Side-chain swaps in a minibinder against a Trichococcus HTH hxlR-type protein

The target was an HTH hxlR-type domain-containing protein from Trichococcus, or possibly one domain of it.

Target sequence: MLDPLMVFATIFDADIKFAIVSLFLYYPSMSCNDIVRMTGEKKENVITSLWRLQMDTIVVNQIEDDRNCYYSLTSSGTASLKVFSEIADFSERCLK

Starting binder sequence: DEDEELEKAIKKKFKEDNKRLRKVLKKLLKLVIELLEVRKKNKDGEDDEEEKELKKELKEALTELKAIQKDMAELMDIYEKPEEKEQ

Modelled complex:
Amino acid sequence: MLDPLMVFATIFDADIKFAIVSLFLYYPSMSCNDIVRMTGEKKENVITSLWRLQMDTIVVNQIEDDRNCYYSLTSSGTASLKVFSEIADFSERCLK
Amino acid sequence: DEDEELEKAIKKKFKEDNKRLRKVLKKLLKLVIELLEVRKKNKDGEDDEEEKELKKELKEALTELKAIQKDMAELMDIYEKPEEKEQ
């Protein structure tokens, strides 16, 4: 499990990176154009953010055939989304 | 025309909800850390005013988190996934 402080300092340090990763809660595989459409962000900013997420091993770009290029979460990317439930669980425990 | 306006509203709402979600998650994490630090200072496990205030803020933020998650789930249902890959 990733450290929540590290996740927010390095992976979710920008709104656009957070929005992109959060889309994978709903769609396991998305093209860049799909991500642009869903986030409403400028395409060049989505491309830059996907590159950074890829360099951090949060997403992976796979070509399944000649024309299909999709992004999906790596295991580290999936772990970063679990931070959402971990924070909620910690918060509820603290209220006891 | 109305479809175009609906799509613009959905994109704007999704963007706003994502900002709110990121902020509330960071706030929750910060509050938990502060609460744990205050509890270390309270040797007898006794609640003081600072701890009570942090718990109140934590409960309010957790309620906001749940509301945002519900809004986003409803929003994604409205945004309509591509019906399928039938074509």

All structures and changes in binding described here came from computation, and none was checked by experiment.

1. The first design carried Asn18→Val in the binder's first helix and Tyr79→Asp in a loop. Asn18 had touched target Ala19 and hydrogen-bonded to Ser22, while Tyr79 had rested on Met38 and bonded to the Arg37 backbone. The pair lowered predicted affinity sharply. Valine lay against target Phe18 and Ala19 but could not bond to Ser22, and aspartate traded the tyrosine's contacts for a bond to Tyr27. Either loss may have mattered, and the starting binder remained the current lead.

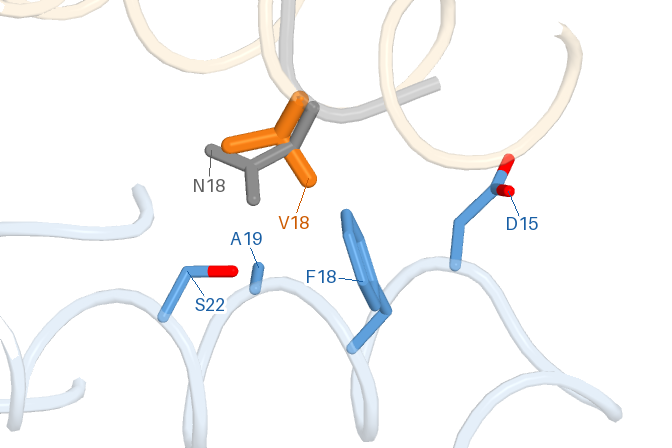
Asn18→Val beside target Phe18, Ala19 and Ser22, with the old side chain in gray, the new one in orange and target residues in blue. Here and below, any dashes link polar atoms that lie close in one sampled model; only those that persist from model to model count as bonds in the text.

2. Arg22→Lys and Val32→Tyr both altered the first helix. Arg22 had formed a salt bridge with target Asp15, bonded to the backbone of Phe12 and Asp13, and touched Ala14 and Phe18; Val32 had met Phe90 and Ser91. Modelled association seemed to deteriorate severely, and the binder could not be placed reliably. Lysine lacks arginine's spread of hydrogen-bond donors and tyrosine may have been too bulky, but neither explanation could be checked.

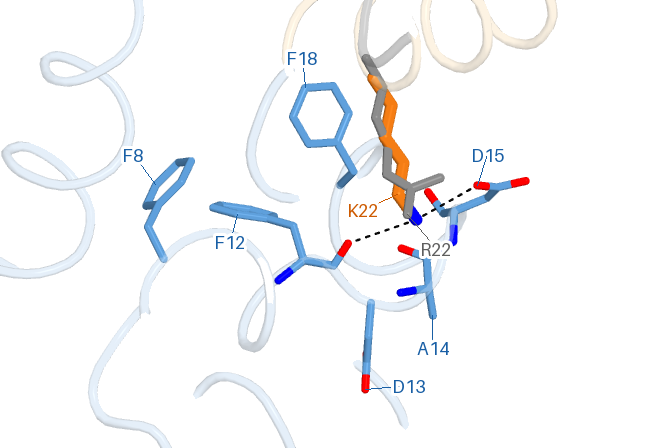
Arg22→Lys near target Phe12, Asp13, Asp15 and Phe18.

3. Leu28→His replaced a contact with target Ile87, and Val32→Ala shortened the side chain facing Phe90 and Ser91. The predicted outcome was a large loss of affinity. Histidine still reached Ile87 and added a hydrogen bond to Ser91, while alanine touched only Phe90. The new bond apparently could not make up for the reduced hydrophobic packing.

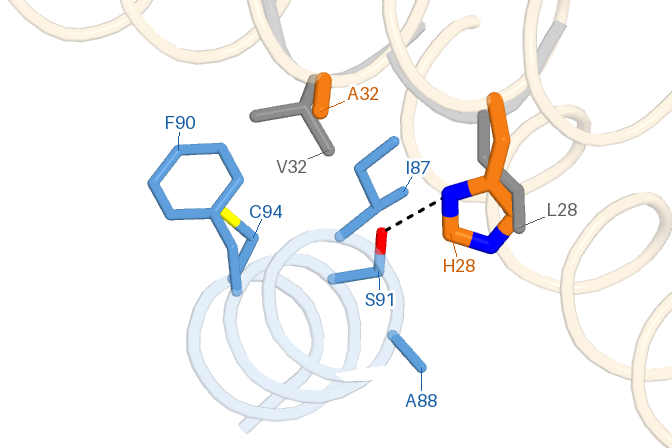
Leu28→His and Val32→Ala against target Ile87, Phe90 and Ser91.

4. Arg22→Tyr changed the residue linked to target Phe12, Asp13 and Asp15, and Arg39→Met changed one bonded to the Cys94 backbone. Together they lowered computed affinity. Tyrosine packed broadly and kept the Phe12 bond, but lost the Asp13 bond and the salt bridge; methionine found no lasting partner. Binder Lys19 paired with Asp15 instead, while binder Lys15 lost its bridge to Glu41. The net loss of polar links was a plausible cause.

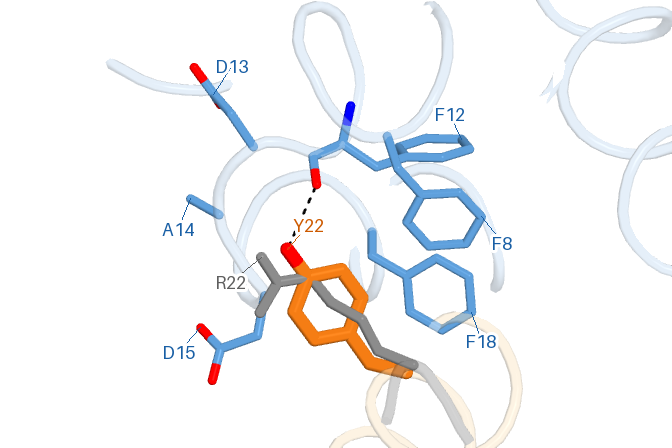
Arg22→Tyr among target Phe8, Phe12, Asp13, Asp15 and Phe18.

5. Lys11→Ile, in the first helix, came with Lys59→Arg, in the second. The lysines had leaned on target Arg37 and Leu95, respectively. Predicted association seemed to weaken. Both contacts survived and isoleucine also reached Met38, so the local packing offered no explanation. Elsewhere, binder Arg22 lost its bond to Asp13, and binder Lys26 and Leu29 slipped from Phe8 and Pro4, suggesting a small shift of the helix.

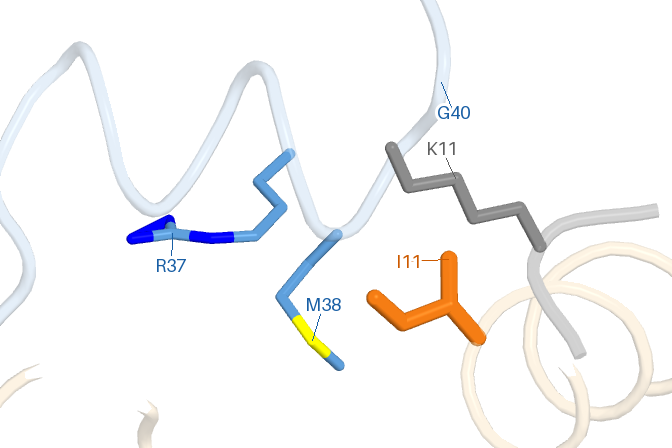
Lys11→Ile near target Arg37, Met38 and Gly40.

6. Glu7→Ile and Met72→Leu, one in each helix, changed residues that had only grazed target Arg37 and Tyr26, respectively. These swaps raised predicted affinity. Isoleucine made no persistent contact, and leucine remained at the edge of Tyr26, so the interface did not account for the gain. Both swaps were carried forward in what became the current lead.

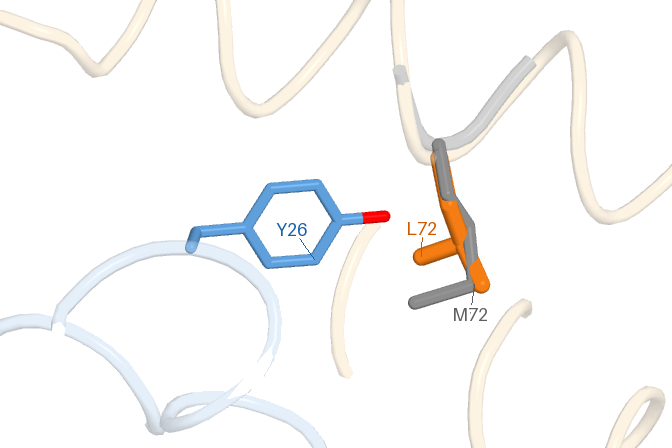
Met72→Leu beside target Tyr26.

7. Lys11→Pro was paired with Val32→Ile. In the current lead, Lys11 had touched target Arg37, and Val32 had lain against Phe90, Ser91 and Cys94. Modelled association seemed to improve. Proline merely brushed the stretch from Arg37 to Gly40, while isoleucine packed against Phe90 and Ser91. A slightly larger branched side chain may have fitted better there, consistent with the poorer alanine and tyrosine designs, though its effect was not separated from the proline's. This design became the current lead, and both swaps were kept.

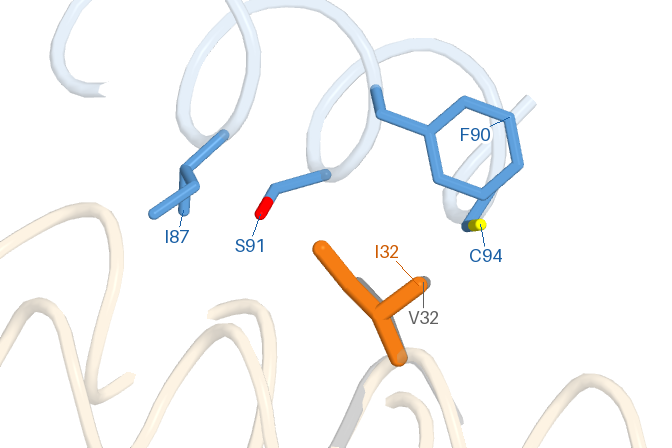
Val32→Ile facing target Phe90, Ser91 and Cys94.

8. Arg22→Tyr and Lys59→Arg were next combined. Arg22 had held target Asp15 and the backbone of Phe12 and Asp13, and Lys59 had touched Leu95. The computed outcome was a loss of affinity. Arginine preserved the Leu95 contact, whereas tyrosine again gave up the salt bridge and the Asp13 bond. This suggested that aromatic packing was a poor substitute for Arg22's polar network, although Lys59→Arg had also appeared in an earlier weaker design.

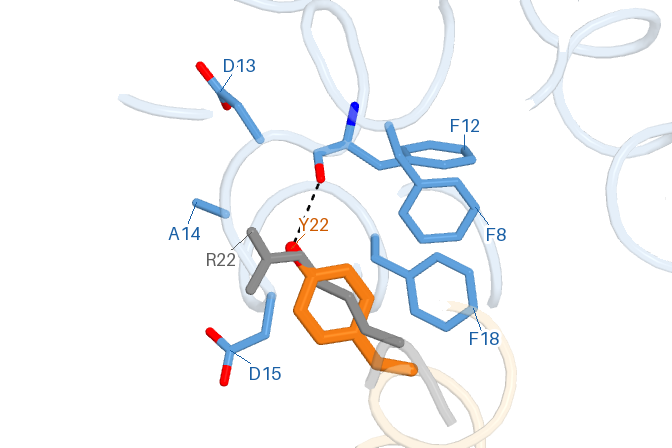
Arg22→Tyr alongside target Phe8, Phe12, Asp15 and Phe18.

9. Lys15→Pro replaced the salt-bridge partner of target Glu41, and Leu29→Met replaced a side chain resting on Pro4 and Leu5. The combination greatly reduced predicted affinity. Proline touched only Thr39, and methionine turned toward Phe8, Phe12 and Ile87. Both original attachments were therefore gone, and a proline this far into the helix, unlike that at position 11, may have distorted the binding face.

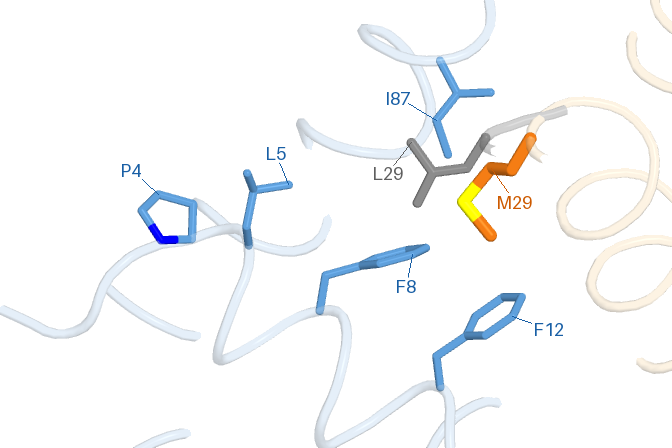
Leu29→Met among target Pro4, Leu5, Phe8, Phe12 and Ile87.

10. Lys15→Arg, opposite target Glu41, was joined by Leu36→Lys, opposite Phe90. Modelled association seemed to hold, and the current lead was retained. Arginine stayed against Glu41 and exchanged the salt bridge for backbone hydrogen bonds to Thr39 and Gly40, while lysine left the target. The new bonds may have offset the losses, or Leu36 may have contributed little.

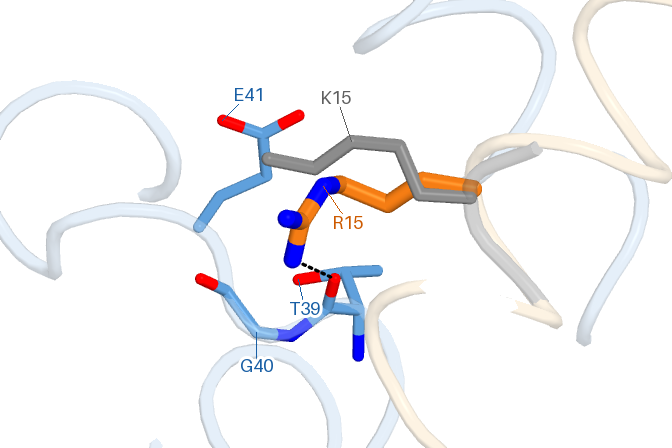
Lys15→Arg beside target Thr39, Gly40 and Glu41.

11. Phe14→Met and Leu28→Gln changed residues that had covered target Leu23 and Thr39, and Ile87, respectively. The prediction was a loss of affinity. Methionine moved to Met38 and left the phenylalanine's site. Glutamine, like histidine before it, kept Ile87 and bonded to Ser91 without a net benefit. Both positions probably suited their original hydrophobic shapes better.

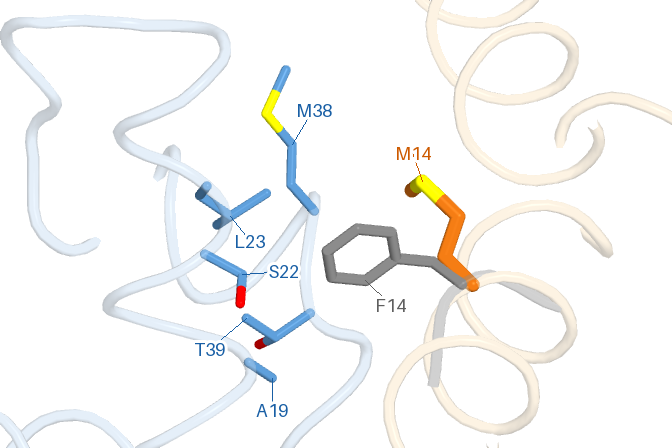
Phe14→Met near target Leu23, Met38 and Thr39.

12. Lys26→Val altered a contact with target Phe8, and Arg39→Trp altered a residue that had both touched Cys94 and bonded to its backbone. These swaps lowered computed affinity. Both new side chains kept their packing partners, but the backbone bond disappeared, as it had with methionine. Arginine, a flexible, positively charged donor, may have been better suited to the end of the target's last helix.

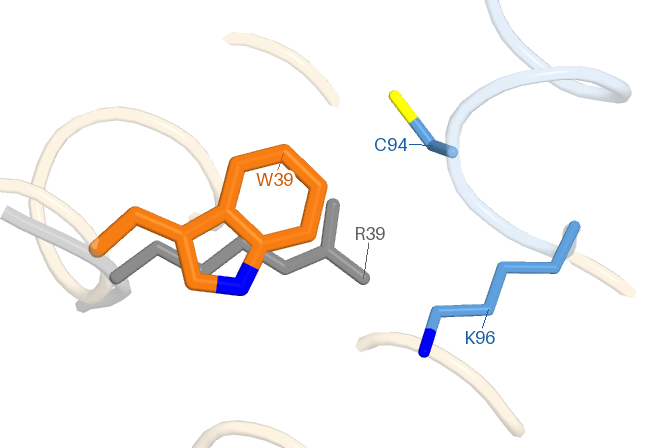
Arg39→Trp near target Cys94 and Lys96.

13. Phe14→Met returned, now with Asn18→Ile. Phe14 had lain on target Leu23 and Thr39, while Asn18 had touched Phe18 and Ala19 and bonded to Ser22. Predicted association seemed to deteriorate markedly. Methionine again shifted to Met38, and isoleucine kept the packing but not the bond. Both designs with a hydrophobic residue at position 18 had now fared very poorly, which suggested that Ser22 needed a polar partner.

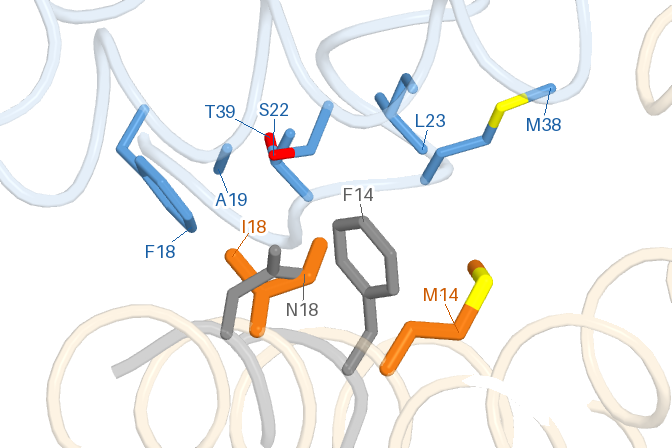
Asn18→Ile and Phe14→Met near target Phe18, Ala19, Ser22, Leu23 and Met38.

14. Leu35→Ile changed the first-helix residue against target Cys94, and Glu80→Thr changed a loop residue that had touched Arg37 and made a backbone hydrogen bond with it. The computed outcome was essentially no change in affinity, so neither swap was adopted. Isoleucine only skimmed Cys94, which binder Ile32 now reached, and threonine only skimmed Tyr27. The original contacts appeared to be dispensable or easily replaced.

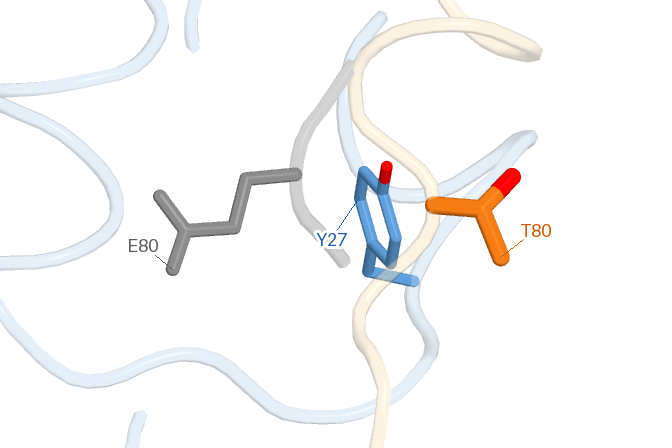
Glu80→Thr near target Tyr27, with the previous binder overlaid on the new pose.

15. Leu29→Asn replaced the partner of target Pro4 and Leu5, while Leu62→Pro replaced a second-helix residue lying across Ala88, Ser91 and Glu92. The pair cut predicted affinity steeply, and no dependable binding pose emerged. A polar amide on a hydrophobic patch and a proline in mid-helix were both plausible causes.

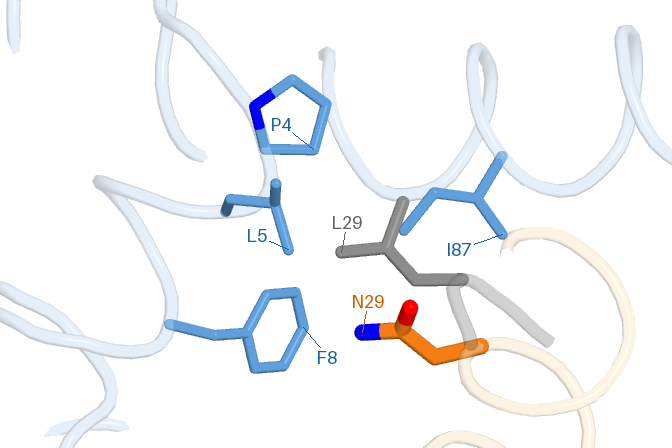
Leu29→Asn near target Pro4, Leu5, Phe8 and Ile87, with the variant overlaid on the earlier design's pose.

16. Leu28→Lys and Leu65→Phe acted from different helices on neighbouring sites, where the leucines had touched target Ile87 and Ala88, respectively. Modelled association seemed to worsen drastically, leaving the binder's position uncertain. Lysine may have brought a charge into a nonpolar site, and phenylalanine may have crowded the surface at Ala88.

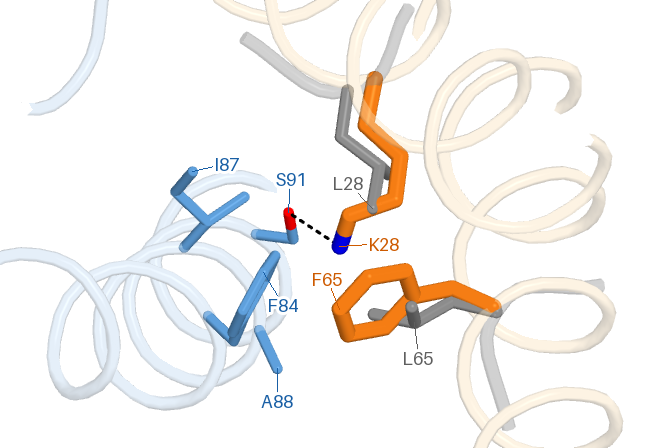
Leu28→Lys and Leu65→Phe near target Phe84, Ile87, Ala88 and Ser91.

17. Phe14→Tyr added a hydroxyl to the ring on target Leu23 and Thr39, and Lys81→Gln changed a loop residue resting on Tyr27. The prediction was for about the same affinity, and the current lead stood. Tyrosine kept the ring's contacts and bonded to the Ala19 backbone, while glutamine left Tyr27 and came only lightly against Arg37. Set beside the methionine designs, this suggested that the aromatic ring was what position 14 needed.

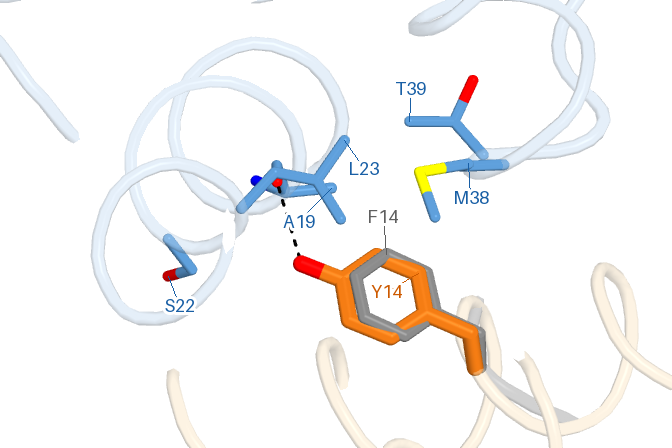
Phe14→Tyr beside target Ala19, Leu23 and Thr39.

The best design overall was the seventh, carrying Glu7→Ile, Lys11→Pro, Val32→Ile and Met72→Leu. Its interface was modelled with confidence, and it was predicted to bind far better than the starting binder.

Final binder sequence: DEDEELIKAIPKKFKEDNKRLRKVLKKLLKLIIELLEVRKKNKDGEDDEEEKELKKELKEALTELKAIQKDLAELMDIYEKPEEKEQ

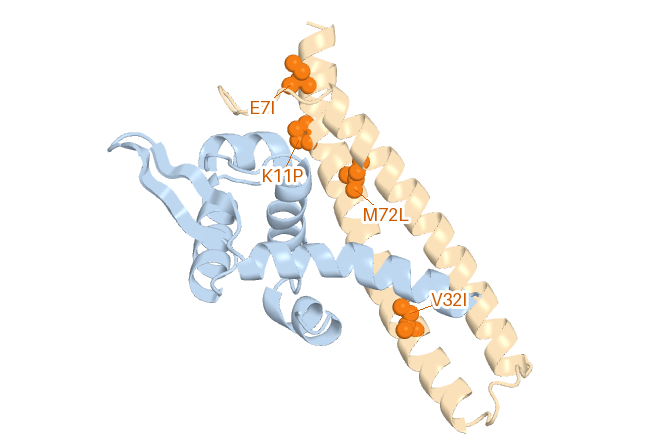
The final complex, with the target in pale blue, the binder in pale orange and the side chains that differ from the start as orange spheres.

Because the swaps came in pairs, the preference at each position remained an inference. The predictions favored a hydrophobic face along the binder's first helix: an aromatic ring at 14 for target Leu23 and Thr39, leucine at 28 for Ile87, leucine at 29 for Pro4 and Leu5, and isoleucine at 32 for Phe90 and Ser91. Binder Leu21 and Leu25 covered target Phe18 and Phe84 but were never varied. The second helix added Leu58, Leu62 and Leu65 along the target's last helix.

The favored polar anchors were binder Arg22 for target Asp15 and the adjacent backbone, Asn18 for Ser22, Arg39 for the Cys94 backbone, and lysine or arginine at 15 near Glu41. Binder positions 35, 36, 80 and 81 appeared more tolerant. The predictions argued against trading those anchors for hydrophobic packing, putting polar or charged residues at 28 or 29, making large changes of size at 32 or 65, and placing proline at 15 or 62, within the helices' binding faces.